The target is a bacterial ASCH domain-containing protein.

Target sequence: MKALSIRQPWAWLILRPDLAGSGRAAAIAAGMLKDIENRSWPTKVRGRVLIHASTSMTRAEYEAAQDPLWSVGGPTIELPPFDQLQRGGIVGVATIDECVHPVDRASRWHMDGAFGFHLVDAKPLPFVACKGALNFFDVPPDVAAQLRQMHELGAI

Starting minibinder sequence: MSPEERQEAVDELIREAQQEAYYFLRYNAARASGGGDDGDDSPEAREADAPGPLEPGSEEAKEFEEEVYRQFRELKAEFRRRLEEILQ

This is the structural model for those sequences.
């Protein structure tokens, strides 16, 4: 199963483990969940991918995600405390259904000049510690086994 | 300035600010974090101008992250001043 390392707090903004039910559906419809992963490179990868939260996060990144200027002047999104954002493991799963070229960007989350991996059906998962890697990577067999067990038990 | 013209100026400033922040943070995050599992930059971007990643937890990495944070705050202050100018 493929994974993609995404730095916090951006991984949290994709997954929004604080939202459930009709509130989550309303937030998605309002564009309040991050639906684009911005990269300098395109991909042909499609389908379900694991979201790995990168090991490190800078203070500047944390502040950027809360700053109304960077949030397109919309409502401020209240992040968990800096030290409570999960890092260094699998934190969720999402579906890549399209790689959007820079000239075709439409989402508020798609940065000018970047390729955008469009994400749908994002779902938070229980944390599984895992080393990350560049680009898409295969999770180690022990991590894959834990994820399969969670799926068979209905936890994912 | 009309409300429509003001809104257009605000939207343009926000787009510029987001792009500047995106590239500033992405470039500096790789250097500050030691590279590892951050998986975001193209090799070409890193080879063009950047020294290699710093050792995580080193004094050099701490000093660099502090400088990055200071520069980011200056960038935000500049965009805030420009926003205030548009809104007046």

All structures and effects on binding described here are computed predictions, not measurements.

The first candidate carries Tyr22→Phe in the binder's first helix and ranks lower than the starting design. Tyr22 rests against the target's Asn38 and Met111. Phenylalanine keeps the ring and loses only the hydroxyl, but this variant cannot be placed reliably on the target, so its contacts offer no explanation. The starting design remains the parent sequence, the best so far and the basis for the next substitution.

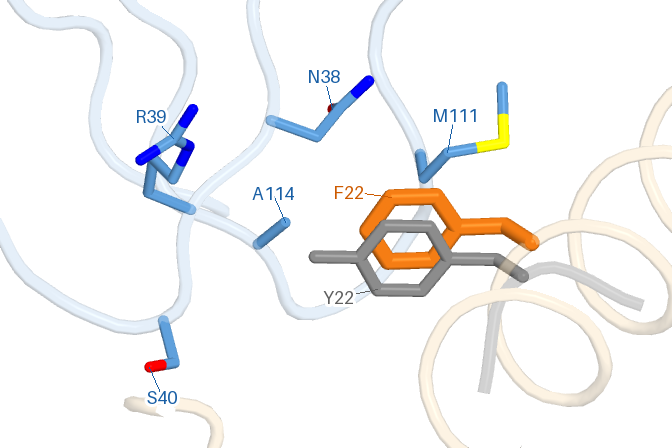
Tyr22→Phe near target Asn38, Arg39 and Met111, with the old side chain gray, the new one orange and target residues blue. Throughout, dashed lines are the polar contacts of just the one model drawn; the text goes by what most predictions agree on, which may be fewer bonds.

With Arg26→Gly in helix 1 and Gly39→Ala in the following loop, predicted affinity is far lower. In the parent sequence, Arg26 has no lasting target contact, while the Gly39 backbone hydrogen-bonds to target Arg39. The variant's binding geometry is uncertain. Glycine may loosen the helix, or alanine may restrict the loop, but this pair cannot separate the two effects. Neither is kept.

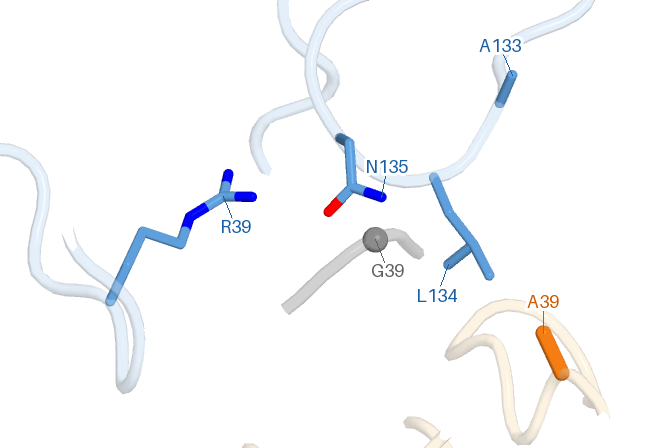
Gly39→Ala overlaid on the parent's pose, near target Arg39, Leu134 and Asn135.

Gln18→Arg in helix 1 and Lys76→Arg in helix 3 together leave the ranking about the same. Binder residue 18 moves from target Met111 to Trp70, and binder Tyr23 picks up Met111. Arg76 keeps the lysine's contact with Trp70 and its salt bridge to target Asp67, but loses the one to Glu63. These exchanges may roughly cancel, and the parent sequence stands.

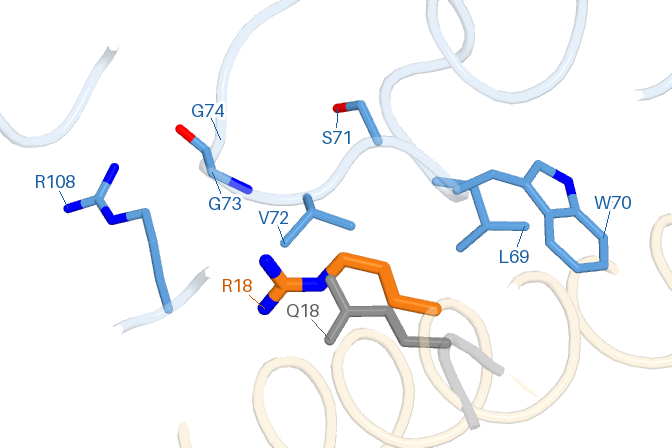
Gln18→Arg beside target Leu69, Trp70, Ser71 and Val72.

The loop substitution Asp37→Ala makes little difference to predicted affinity. Asp37 hydrogen-bonds to the target's Ser5, Ser54 and Thr55, whereas alanine only brushes Ser5 and the stretch from Gly132 to Leu134. Binder Gly39 also loses its bond to target Arg39. The contacts do not explain why so much can go at no apparent cost. Asp37 is retained.

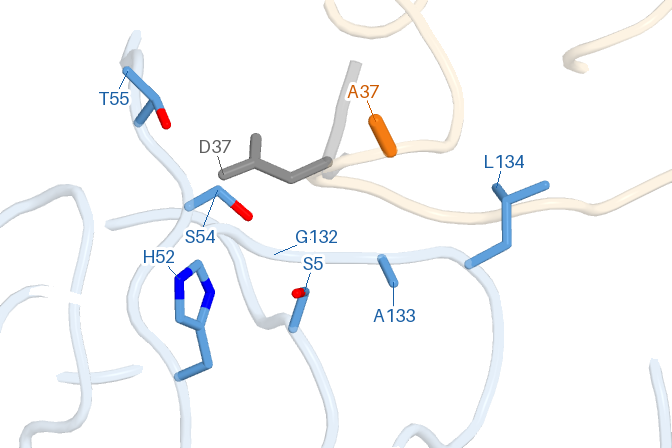
Asp37→Ala among target Ser5, Ser54, Thr55 and Gly132.

Tyr69→Leu, in the binder's third helix, gives a better predicted binder. The tyrosine lies against target Arg59, Ala60 and Glu63 and hydrogen-bonds to that glutamate. Leucine still covers Arg59 and Ala60, while Glu63 now forms a salt bridge with binder Arg73. The smaller side chain may preserve the useful nonpolar contact while leaving room for the charge pair. Binder Asp37 loses a backbone bond to target Ser54, but this candidate becomes the parent sequence.

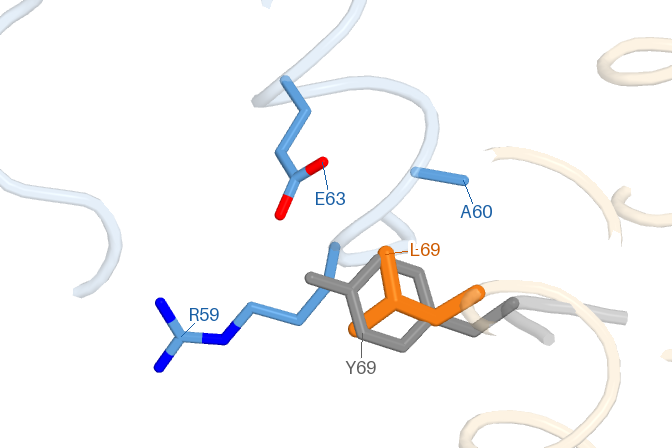
Tyr69→Leu with target Arg59, Ala60 and Glu63.

A candidate combining Ala17→Phe in helix 1 with Arg80→Tyr in helix 3 ranks higher. Ala17 touches target Leu69 and Trp70, and phenylalanine touches only the leucine. Arg80 has no stable partner in this parent, whereas tyrosine hydrogen-bonds to target Asp67 and lies against both Asp67 and Leu69. Binder Ile14 and Gln18 also gain contacts with target Leu69. Fuller burial of that leucine is a plausible cause, though neither substitution can be credited alone. Both carry forward.

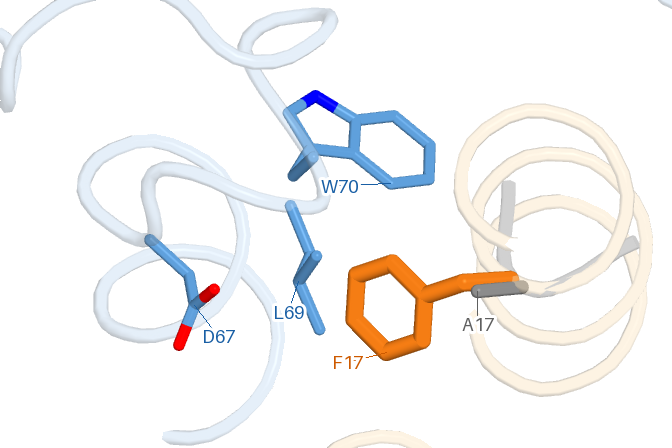
Ala17→Phe next to target Asp67, Leu69 and Trp70.

Gly39→Ala, now on its own, ranks level with the parent sequence. Here the glycine makes only glancing contacts, including with target Arg39 and Leu134, and alanine just grazes Leu134. This tolerance points toward Arg26→Gly as the cause of the earlier large drop, although the loop's contacts differ between the two parents. Gly39 stays.

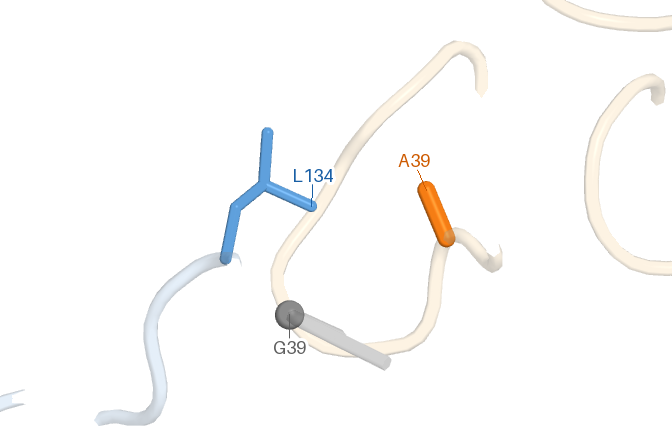
Gly39→Ala near target Leu134, with the parent binder overlaid on the new pose.

Further along the loop, Ser42→Met leaves predicted affinity essentially unchanged. Serine scarcely reaches target Ser40, and methionine finds no lasting partner, so its larger nonpolar side chain seems to have nothing to bury against. Binder Asp40 gains a hydrogen bond to target Trp41 without evident benefit. The substitution is not adopted.

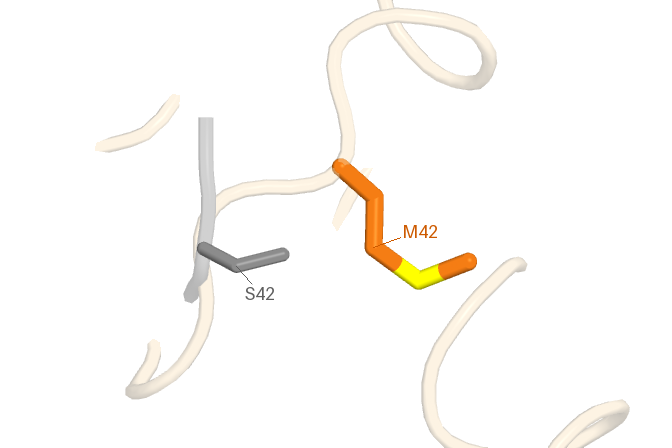
Ser42→Met with the parent binder overlaid on the new pose and no target residue close enough to draw.

Predicted affinity is higher with Glu65→Asp in helix 3. Both acids touch target Arg59 and hydrogen-bond to its backbone, and only the longer glutamate also contacts Thr58. No contact is added, but aspartate has less flexibility to lose and may make the same bond at a lower entropic cost. Asp65 joins the parent sequence.

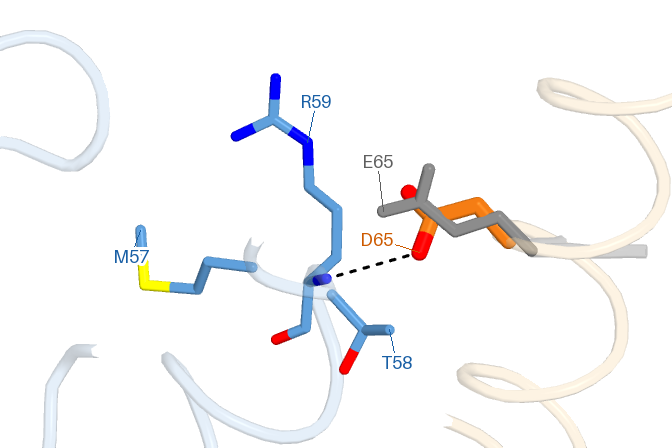
Glu65→Asp alongside target Met57, Thr58 and Arg59.

Phe17→Ala and Tyr22→Phe in helix 1, together with Asp49→Arg in helix 2, produce a better predicted binder. Residue 17 shifts from target Leu69 to Trp70. Phe22 stays against target Asn38 and Met111, without the tyrosine's hydrogen bond to the Asn38 backbone. Arg49 reaches target Leu134, where aspartate had no regular partner. Binder Asp41 now touches Leu134 too, and binder Gly36 forms a backbone-to-backbone hydrogen bond with it.

The gain may come from this cluster around Leu134, but the three effects are not separated. Tyr22→Phe ranks lower alone in the starting design, so its cost is either outweighed here or dependent on context. All three substitutions carry forward.

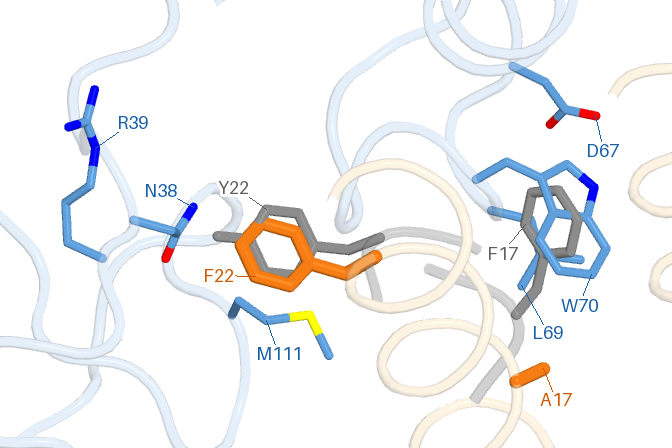
Tyr22→Phe and Phe17→Ala with target Asn38, Leu69, Trp70 and Met111.

Arg49→Ala neither raises nor lowers the ranking appreciably. Alanine gives up the contact with target Leu134, so the arginine's packing there seems dispensable. If position 49 contributes to the preceding gain, removing aspartate from an acidic part of the binder may matter more than adding arginine. The parent sequence keeps Arg49.

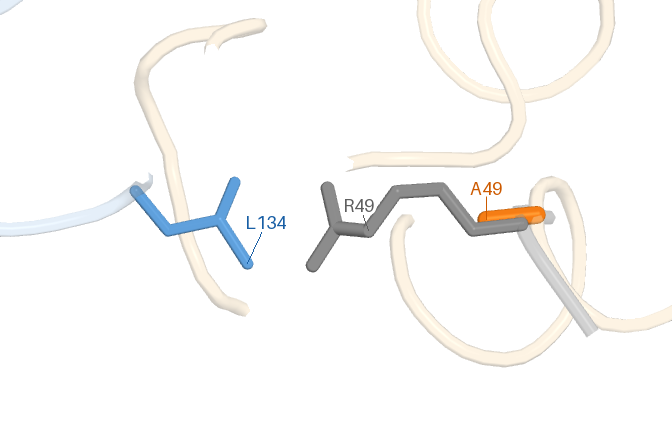
Arg49→Ala beside target Leu134.

With Gln18→Arg alone, predicted affinity is about the same. Glutamine touches target Leu69 and hydrogen-bonds to its backbone, while arginine instead spreads across target Trp70, Ser71, Val72 and Met111. Binder Leu75 loses its contact with Trp70. Broader packing appears to do no more than offset these losses, and Gln18 remains.

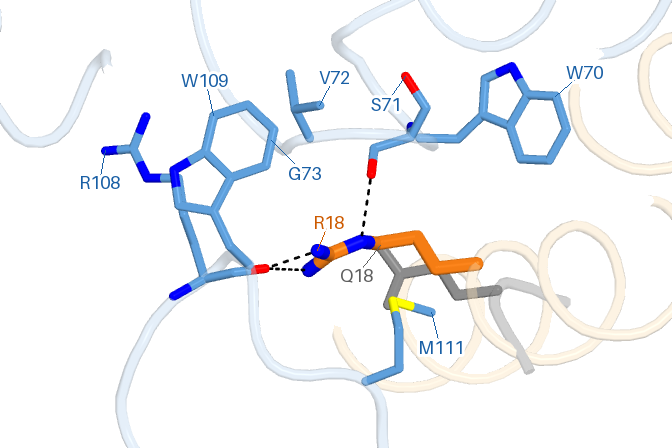
Gln18→Arg among target Trp70, Ser71, Val72 and Met111.

The candidate with Arg26→Tyr in helix 1 and Leu69→Asp and Lys76→Met in helix 3 ranks far lower. In the parent sequence, Arg26 hydrogen-bonds to the backbone of target Asn38, despite lying near the like-charged Arg39. Binder Leu69 covers target Arg59 and Ala60, and binder Lys76 pairs with target Glu63 and leans on Trp70. No dependable pose emerges for the variant. Adding an acid near Glu63 while removing a positive partner could be costly, but the cause is unresolved. All three are dropped.

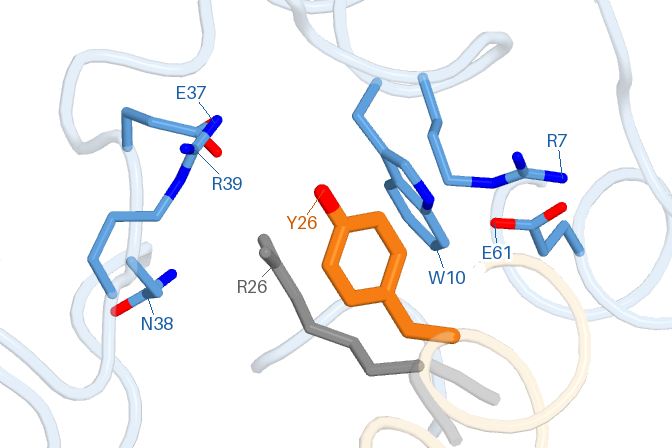
Arg26→Tyr overlaid on the parent's pose, near target Arg7, Asn38 and Arg39.

Arg15→Ser in helix 1, paired with Asp65→Glu, makes a poorer predicted binder. Serine replaces a salt bridge and packing against target Asp112 with a hydrogen bond. Glu65 regains target Thr58 and keeps the bond to Arg59, while binder Arg73 loses its packing against target Glu63. Reversing a favorable substitution probably contributes, so the serine's share is unclear. The parent sequence is unchanged.

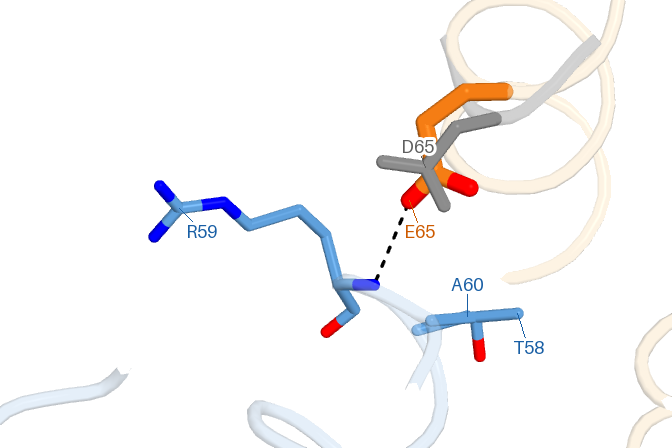
Asp65→Glu with target Thr58, Arg59 and Ala60.

When the loop takes Gly36→Phe and Asp41→Ile, predicted affinity is lower. The Gly36 backbone bond to target Leu134 gives way to a faint touch, and isoleucine keeps neither the aspartate's contact with Leu134 nor its hydrogen bond to target Asn135. Binder Asp37 and Arg49 lose contacts too. Bulky nonpolar residues may distort a loop that relies on glycine's flexibility and on polar bonds, though either substitution could be responsible. Neither is retained.

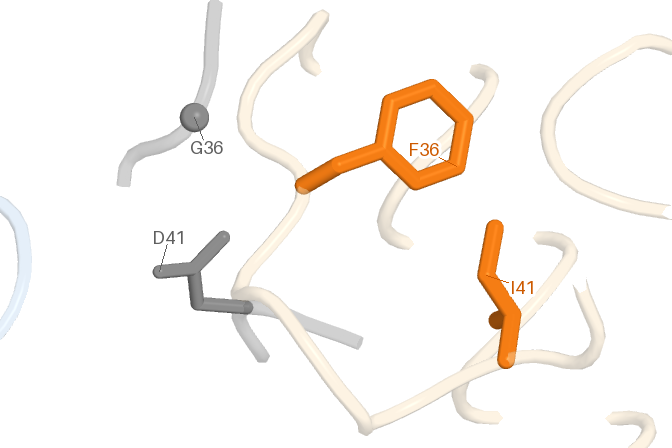
Gly36→Phe and Asp41→Ile with the parent binder overlaid on the new pose and no target residue close enough to draw.

Gln18→Leu, Ser42→Gln and Tyr80→Val together yield a far poorer predicted binder. Leucine's side chain cannot replace the glutamine's hydrogen bond to the backbone of target Leu69. The other two positions are only lightly engaged in this parent, Ser42 with target Ser40 and Tyr80 with target Leu69 and Trp70. Since Gln18→Arg gives up the same bond without penalty, that loss is an incomplete explanation, and the variant's placement is too uncertain to say more. The candidate is set aside.

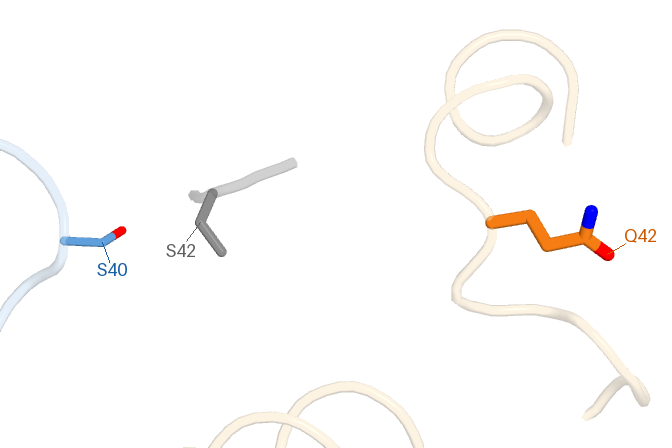
Ser42→Gln overlaid on the parent's pose, beside target Ser40.

Arg15→Tyr ranks lower than the parent sequence. Tyrosine still touches target Asp112 and hydrogen-bonds to it, but cannot form a salt bridge, and binder Arg49 also leaves target Leu134. Together with the serine variant, this suggests that Asp112 favors a positive partner over a neutral hydroxyl. Arg15 is kept.

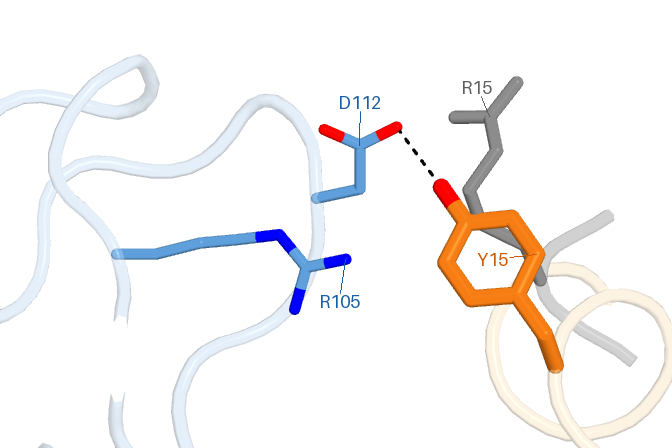
Arg15→Tyr near target Arg105 and Asp112.

For Leu25→Ala in helix 1, predicted affinity is far lower. Leucine sits against target Ala60 and Glu61, which alanine does not reach. The salt bridge from binder Arg15 to target Asp112 also disappears, and binder Lys76 switches from target Glu63 to Asp67. Such scattered changes suggest that the leucine helps seat both helices. Leu25 stays.

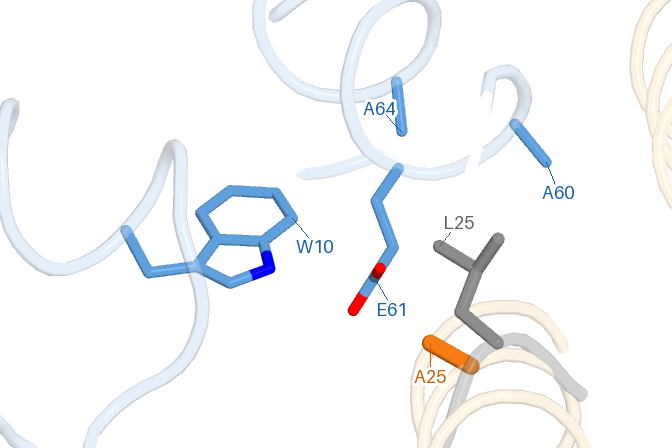
Leu25→Ala among target Trp10, Ala60, Glu61 and Ala64.

The best design overall is the parent sequence established by Phe17→Ala, Tyr22→Phe and Asp49→Arg. It ranks far higher than the start and has a confidently predicted interface. Its net substitutions are Tyr22→Phe, Asp49→Arg, Glu65→Asp, Tyr69→Leu and Arg80→Tyr.

Final sequence: MSPEERQEAVDELIREAQQEAFYFLRYNAARASGGGDDGDDSPEAREARAPGPLEPGSEEAKEFDEEVLRQFRELKAEFYRRLEEILQ

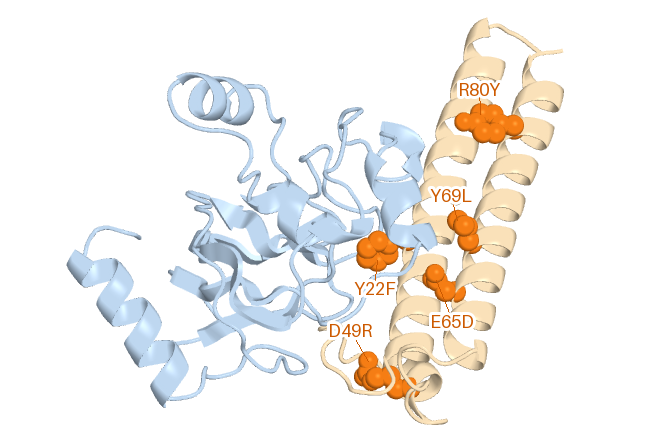
The final complex, with the target pale blue, the binder pale orange and side chains that differ from the start as orange spheres.

The predictions favor a binder that lays nonpolar side chains along the target surface from Arg59 to Trp70. The clearest evidence is for leucine at binder positions 25 and 69, both against target Ala60. Binder Ile14, Ala17, Ala21, Phe72, Leu75 and Phe79 cover target Leu69 and Trp70, although none is tested alone. An aromatic ring at binder position 22 meets target Asn38 and Met111, with Phe22, like Tyr80, supported only in combination.

Around this core, the predictions favor a positive residue at binder position 15 for target Asp112 and a short acid at 65 for the backbone of target Arg59. The best design also places basic residues at 73 and 76 opposite target Glu63, and holds its loop against target Leu134 and Asn135 through Gly36 and Asp41. Binder positions 37, 39, 42 and 49 tolerate the single substitutions tried, and 18 accepts arginine.

The changes to avoid are shrinking Leu25 and neutralizing Arg15. On the less certain evidence of combined substitutions, the predictions also disfavor replacing Arg26, putting an acid at binder position 69, and adding bulky nonpolar side chains at 36 and 41.